The target is a bacterial DUF4878 domain-containing protein, possibly one domain of it: MKNTKYLSVLLAALFLFAACGKSGDSSLSDPKGSIAYQFELLKAGDVDKLKACFTERLRERITKDLVDKAKEKAGQYTIDDLFASSESGEYEGKKTTKVKMKNGRTLTTLVETDGKWLADTIWFN

The starting binder is a nanobody, numbered sequentially along its chain: QVQLVESGGGLVQSGDSLRLSCTASGRTSSIASTGWYRQAPGKRRELVADIFDTGYTSYADSVKGRFTISRDNTKDTVYLQMNSLKPEDTAVYYCNAIGKPLGGDYWGKGTQVTVSS

This is the structural model for those sequences.
């Protein structure tokens, strides 16, 4: 007794599970993935993991106080409010991506470091 | 390049107030945030307050309610108003400016604050 409905549901569940497995460090390998991960961490108030999404020069400036204040307002936005488009670039041998909002303003500049796209602007202030 | 000069340090008694100033010169429009760090003898340097080019501010838990950071853009000066000072606030206070994306990281030479009991 083989049930093709169970097989189809299993494949769909496996596909969804595989898509949902793109989190943590793997989310940083792609510019939009990096912004989405930062946004989820901000909504969660996870200061330590959020620091790791930013370039080293900024990490000490990402404090519990800053994150707690920004978390209170984060629910007003969606990922599409934050990431409308991007502009690839390069600076001093490092790949960059300027993340553009719908109104054309730059949310943040991402810098590629060892396969990870790290924000070089604290965008939630 | 950006240069930072701190002033306003000194010796005060517990409970006193003191205001530190950090005046920036050079390419000051390239600054994204200016913060105050402090370092007591034998301790790691710690961030106590930060002000961003947006006007947003942030504080360490140890100084909340007692310290206020502010900026006067007409003078390129950031202030740290320190109220209700305690002996544990004794440290060298350093001004630090972080540049806009891909920009520099600039430090002043520091100013001593000593709070006696």
């Amino acid at each position: 007794m083989k049930n093709t409905k169970y097989l189809s549901v299993l494949l769909a569940a496996l596909f969804l599970f595989a898509a949902c497995g793109k989190s943590g460090d793997s989310s940083l390998s792609d510019p939009k993935g990096s912004i989405a991960y930062q946004f989820e961490l901000l909504k969660a108030g996870d200061v330590d993991k959020l620091k790791a999404c930013f370039t080293e020069r900024l990490r000490e400036r990402i404090t519990k106080d800053l994150v707690d204040k920004a978390k209170e307002k984060a629910g007003q936005y969606t990922i599409d409010d934050l990431f409308a488009s991007s502009e690839s670039g390069e600076y001093e041998g490092k790949k960059t991506t300027k993340v553009k909002m719908k109104n054309g303003r730059t949310l943040t500049t991402l810098v590629e470091t060892d396969g990870k796209w790290l924000a070089d602007t604290i965008w939630f202030n | 390049q950006v240069q930072l000069v701190e002033s306003g340090g000194g010796l005060v008694q517990s409970g006193d107030s003191l205001r530190l100033s950090c005046t920036a010169s050079g390419r000051t429009s390239s600054i994204a945030s200016t913060g105050w760090y402090r370092q007591a003898p034998g301790k790691r340097r710690e961030l106590v307050a930060d002000i961003f080019d947006t006007g947003y501010t942030s504080y360490a838990d140890s100084v909340k309610g007692r310290f206020t950071i502010s900026r006067d853009n007409t003078k390129d000066t950031v202030y740290l108003q320190m109220n209700s000072l305690k002996p544990e606030d004794t440290a060298v206070y350093y001004c630090n400016a972080i540049g806009k994306p891909l920009g520099g990281d600039y430090w002043g030479k520091g100013t001593q604050v000593t709070v006696s009991s």

All structures and effects on binding described here are computed estimates, and none has been measured.

The first variant applies T54N/S58L/Y59N/L102W to the starting binder, which serves as the template. In CDR2, T54 hydrogen-bonds to target N125, S58 lies against target L66, and the Y59 backbone bonds to target D65. In CDR3, L102 contacts target Y91 and bonds to target D120 through its backbone. The variant is a much poorer predicted binder. It has no reliable placement on the target, and the four effects cannot be separated.

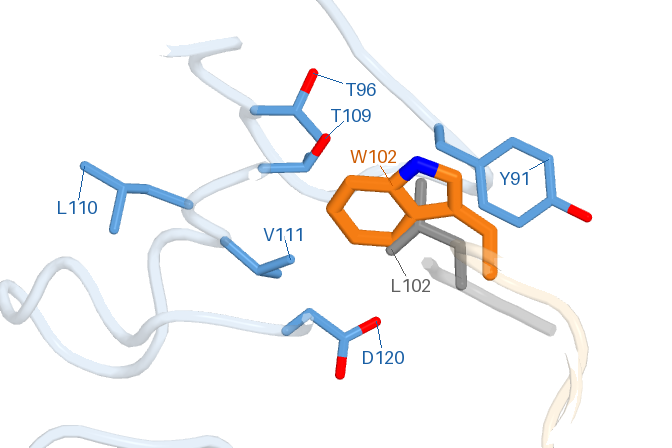
L102W near target Y91, T109 and D120, with the variant overlaid on the earlier pose (old side chain gray, new one orange, target residues blue). Only one of the repeated predictions is pictured each time, with dashes for its possible hydrogen bonds; the discussion ignores those that don't recur across predictions.

Y59W/I98L changes the residue whose backbone bonds to target D65 and a CDR3 isoleucine resting on target R61. Predicted binding is far weaker. W59 keeps the backbone bond and L98 reaches target R57, L58 and R61, but framework K64 stops packing against target D65. That loss may contribute, although neither change is tested alone.

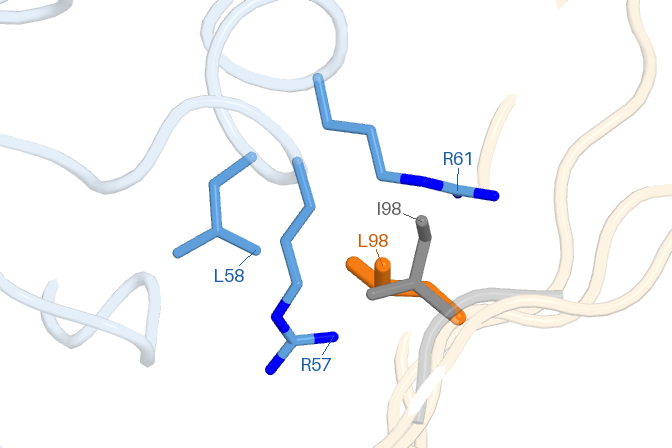
I98L beside target R57, L58 and R61.

T34W/F52I/Y56F/Y59F spans two loops. T34 in CDR1 only grazes target R61. In CDR2, F52 packs against target L66, I122 and N125, Y56 against target L66, K69 and N125, and Y59 bonds to target D65. The predicted effect is negative. The nanobody docks differently, with the W34 backbone bonded to target R105, I52 on T106 and T108, F56 on Y91 and T109, and F59 without a lasting partner. These contacts apparently fail to replace the original ones around target L66.

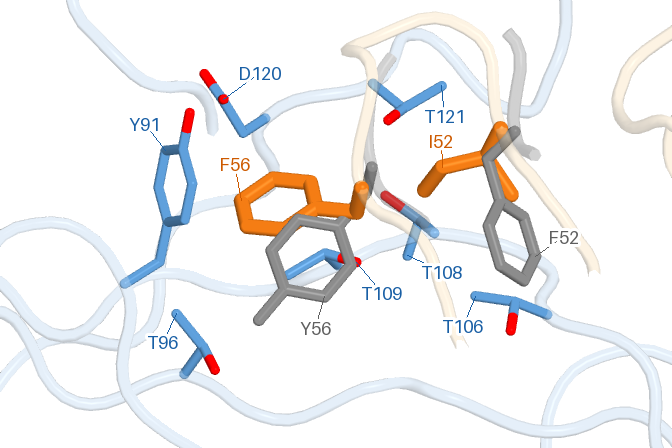
Y56F and F52I near target Y91, T106, T108 and T109, with the old binder overlaid on the new pose.

G103W replaces a CDR3 glycine that makes only marginal contact with target R57. This single change is expected to hurt severely. No dependable binding orientation emerges, perhaps because the large indole ring cannot fit here without displacing the loop.

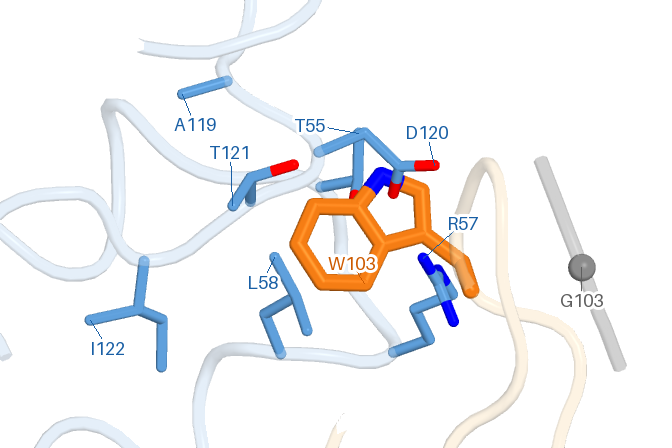
G103W near target R57, L58 and D120, with the variant overlaid on the earlier pose.

Y56L replaces the CDR2 tyrosine lying across target L66, K69 and N125. The variant is predicted to bind more tightly and becomes the template. L56 keeps the contacts with L66 and N125 and gives up the one with K69. A compact aliphatic side chain probably fits against the target's helical L66 better than an aromatic ring does, even though it touches less.

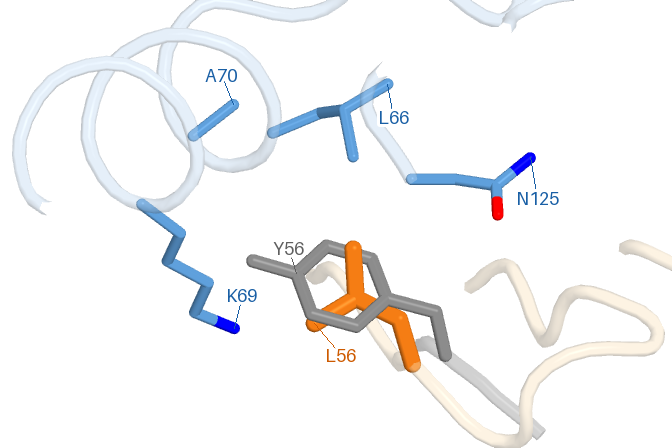
Y56L beside target L66, K69, A70 and N125.

F52K puts a positive charge where the phenyl ring meets target L66, I122 and N125. The result is a far poorer predicted binder. K52 retains only the N125 contact, and binder T54 loses its hydrogen bond to that residue, while binder N96 adds a backbone bond to target R61. The likely cause is that lysine leaves the nonpolar L66 and I122 without a hydrophobic partner.

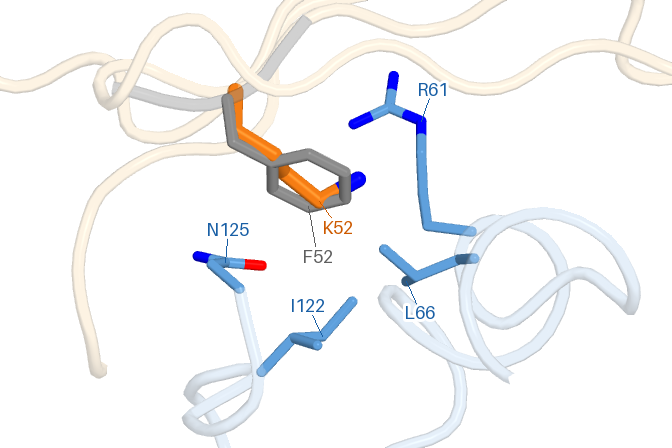
F52K beside target R61, L66, I122 and N125.

F52S/I98D/K100Y/G104K alters the same phenylalanine and three CDR3 residues. I98 rests on target R61, and the backbones of K100 and G104 bond to target R57. The predicted effect is strongly negative, and the complex has no well-defined arrangement. Making two hydrophobic contact residues polar is a plausible cause, but the other changes may matter too.

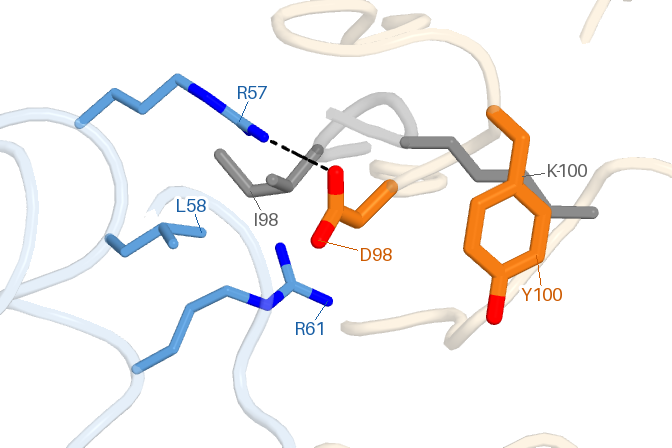
I98D and K100Y near target R57, L58 and R61.

In T57Y/N96W/G99V/P101N, the outgoing binder residues are T57, whose backbone bonds to target K69; N96, which bonds to target R61; G99, whose backbone bonds to target R57; and P101, which sits on target T109. Predicted binding is essentially unchanged, and the template stays. The binder shifts so that Y57 and W96 merely brush target R61 and T121, respectively, and V99 has no stable contact. Binder L47 leaves R61, and binder K100 loses its bond to R57. New hydrogen bonds from N101 to target K73 and, backbone to backbone, to target N125 may offset these losses.

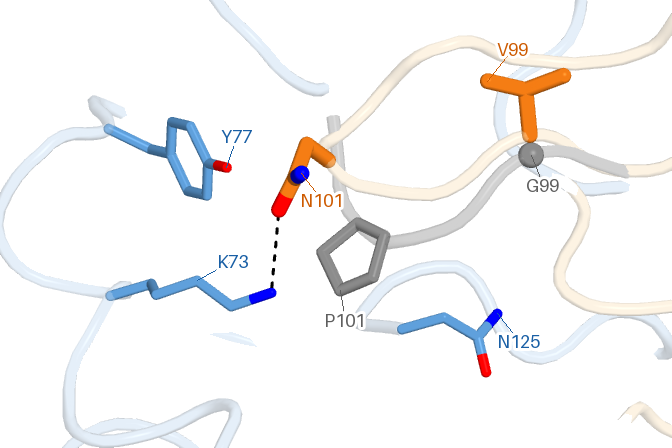
P101N and G99V with target K73, Y77 and N125, with the old binder overlaid on the new pose.

G35D/F52Y adds an acid at a CDR1 glycine that scarcely reaches target R61, and a hydroxyl to the ring contacting target L66, I122 and N125. The pair is expected to hurt greatly. The variant cannot be placed with confidence, so no contacts explain the result. Either change could bury a polar group unfavorably.

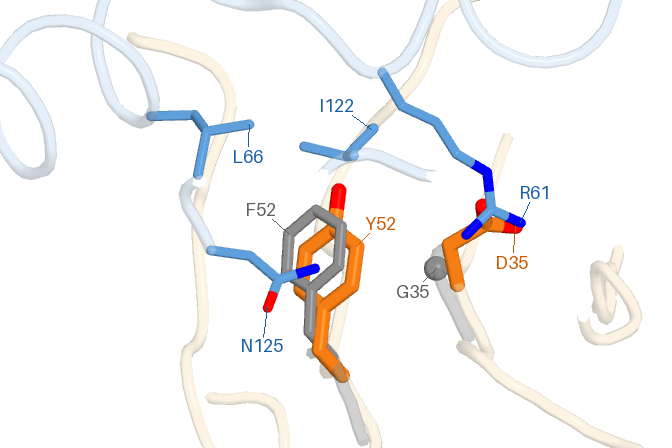
F52Y and G35D near target R61, L66, I122 and N125.

G35H/L56V enlarges that glycine beside target R61 and shortens the leucine touching target L66 and N125. This variant is predicted to bind more weakly. H35 packs against R61, binder Y37 gains packing and a hydrogen bond there, and binder S58 bonds to target T63. However, R61 loses its hydrogen bond with binder S33, its packing with L47 and its salt bridge with D50. V56 keeps N125 but no longer reaches L66. Both a disturbed arginine site and reduced hydrophobic contact could be responsible.

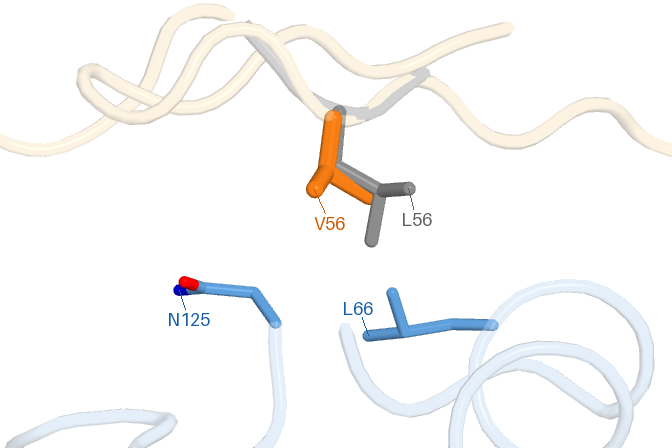
L56V beside target L66 and N125.

F52I/T54S/Y59W/L102W changes the CDR2 contacts with target L66, I122, N125 and D65, along with the CDR3 leucine that packs against target Y91 and T96 and bonds to D120. Its predicted binding is much weaker, with no trustworthy docking geometry. F52I, Y59W and L102W have each appeared in an earlier unfavorable combination, but none is isolated.

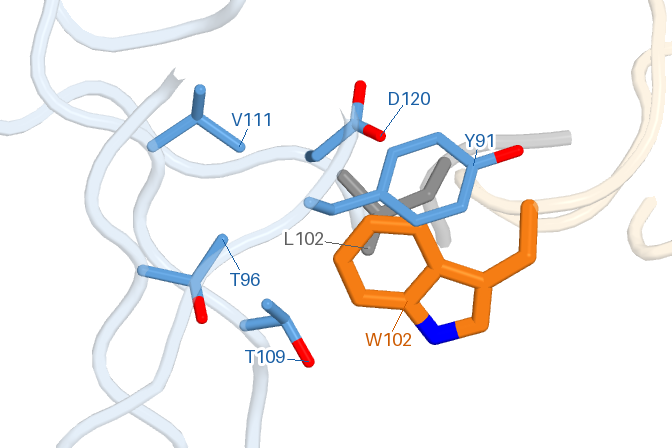
L102W near target Y91, T96, V111 and D120, with the variant overlaid on the earlier pose.

F52L/S58A replaces the ring on target L66, I122 and N125 and the serine against target D65 and L66. The variant is a better predicted binder, and both changes join Y56L in the template. L52 keeps L66 and I122, and A58 keeps both of the serine's partners. Binder T54 now bonds to the backbone of target F124 instead of to N125, and binder L56 gains target A70 and F124. Together, the two smaller nonpolar side chains seem to let CDR2 settle more closely onto this hydrophobic patch.

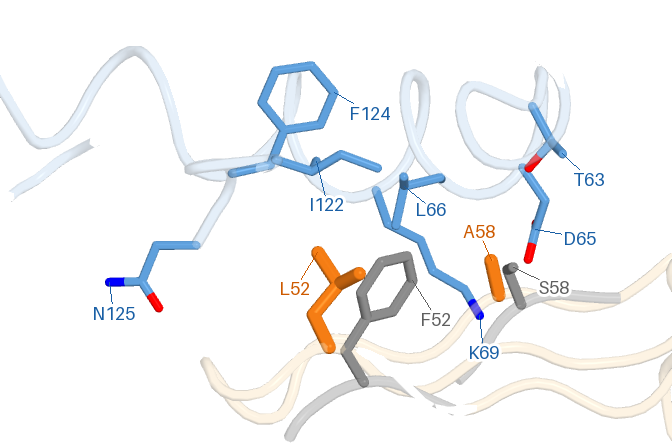
F52L and S58A beside target D65, L66, I122, F124 and N125.

D50S removes the CDR2 carboxylate that packs against target R61 and forms a salt bridge with it. The predicted effect is large and negative. S50 hardly reaches the arginine, and a new backbone bond from binder N96 to R61 does not compensate. Binder L52 also loses target L66, and binder L56 loses target A70. The charge pair therefore appears both to satisfy R61 and to hold the neighboring hydrophobic contacts in position.

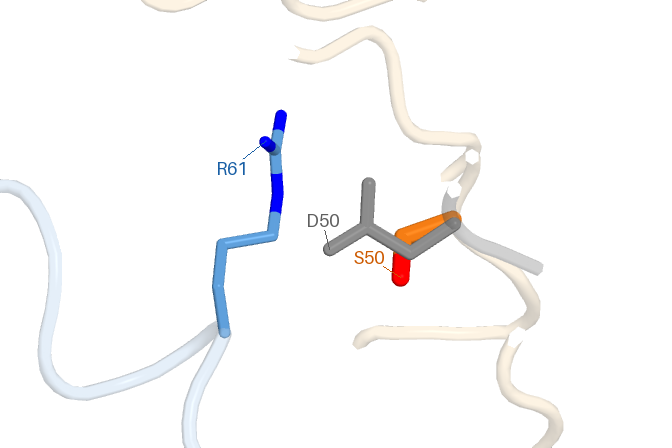
D50S beside target R61.

L52I/L56Y/A58H/P101N changes all three nonpolar CDR2 residues around target L66, which between them also touch target D65, A70, I122 and F124, and the proline on target T109 and D120. The combination is expected to hurt badly. No credible bound arrangement is found. Restoring tyrosine at 56 and enlarging 58 may crowd the patch, though the individual effects are unknown.

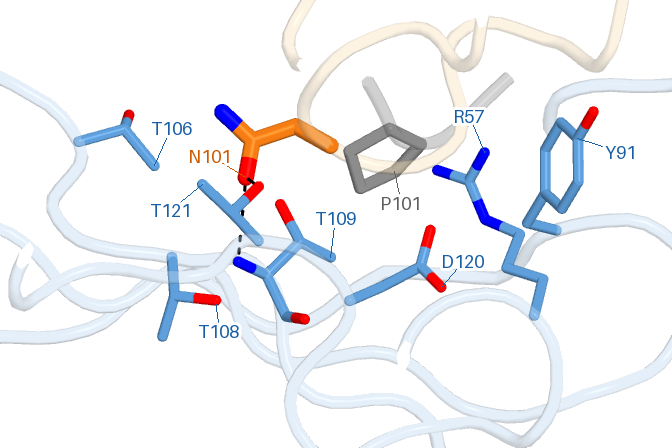
P101N near target Y91, T109 and D120.

A32S/P101Y/L102G/G103Q alters one CDR1 residue and three in CDR3. A32 and G103 only skim target T121 and R57, respectively, while P101 contacts target T109 and D120 and L102 contacts target Y91. The set is expected to help, and it is carried into the template. Y101 spreads over target Y91, T96, T109, V111 and D120, and the G102 backbone bonds to Y91. S32 remains peripheral, Q103 has no persistent partner, and binder D50 stops packing against target R61 but keeps its salt bridge. Broad aromatic coverage of the target's strands, perhaps eased by the adjacent glycine, is a likely explanation, although the four changes are only tested together.

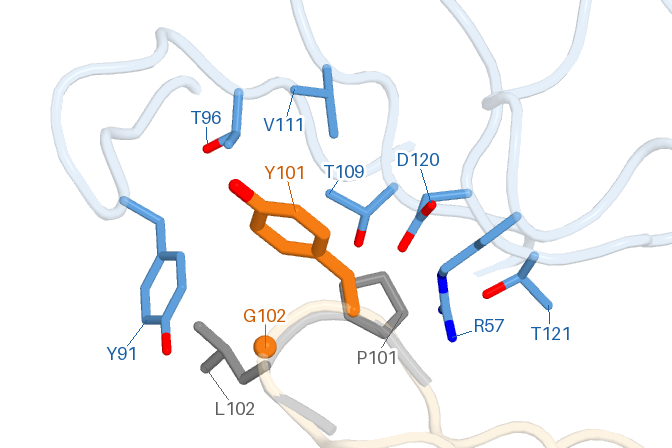
P101Y and L102G beside target Y91, T96, T109, V111 and D120.

L56F substitutes a ring for the leucine contacting target L66, A70, F124 and N125. The variant is predicted to bind far more weakly. F56 keeps all of those partners and adds target K69 and K73, and binder D50 packs against target R61 again, so the contacts do not explain the decline. As with tyrosine, the rigid ring may fit this site less comfortably than leucine does.

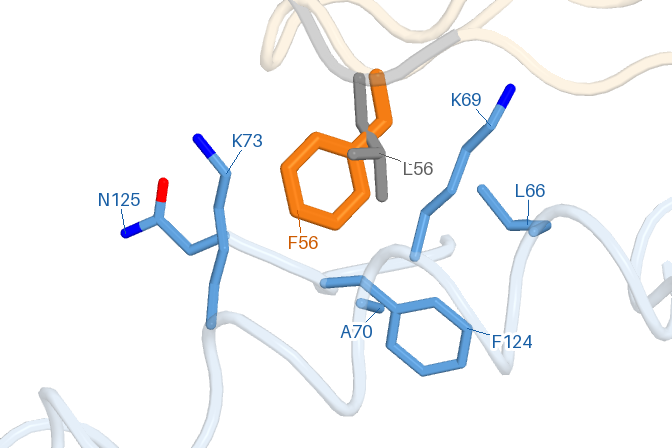
L56F beside target L66, K69, A70, K73, F124 and N125.

The best design overall carries A32S/F52L/Y56L/S58A/P101Y/L102G/G103Q. It has a confidently modelled interface and is a much better predicted binder than the starting nanobody.

Its sequence is: QVQLVESGGGLVQSGDSLRLSCTASGRTSSISSTGWYRQAPGKRRELVADILDTGLTAYADSVKGRFTISRDNTKDTVYLQMNSLKPEDTAVYYCNAIGKYGQGDYWGKGTQVTVSS

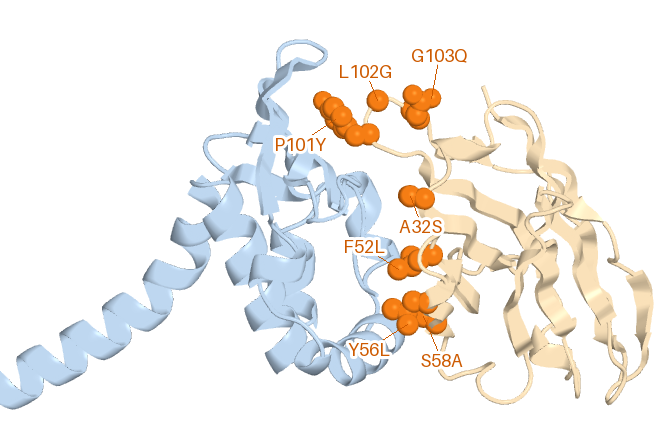
The whole final complex, with the target pale blue, the binder pale orange and the side chains that differ from the start as orange spheres.

The predictions favor a binder that engages three parts of this target. Target R61 calls for an acid at binder position 50, and in the best design it is also held by hydrogen bonds from S33 and N96 and packing from Y37, L47 and I98. The patch around target L66, A70 and F124 suits modest nonpolar side chains: leucine at 56, and leucine at 52 paired with alanine at 58. The strand surface around target Y91, T96, T109 and V111 accepts a tyrosine at 101 followed by glycine. Around these sites, binder R45, K64 and D105 form salt bridges with target E60, D65 and R57, respectively, though these positions are never varied.

The clearest changes to avoid, each unfavorable on its own in the predictions, are loss of the acid at 50, lysine at 52, an aromatic ring at 56 and tryptophan at 103. Larger residues at 35 and substitutions at 59 are also suspect, but appear only in combinations. Additional contacts do not by themselves improve predicted binding, and at position 56 the side chain that touches more of the target fares worse.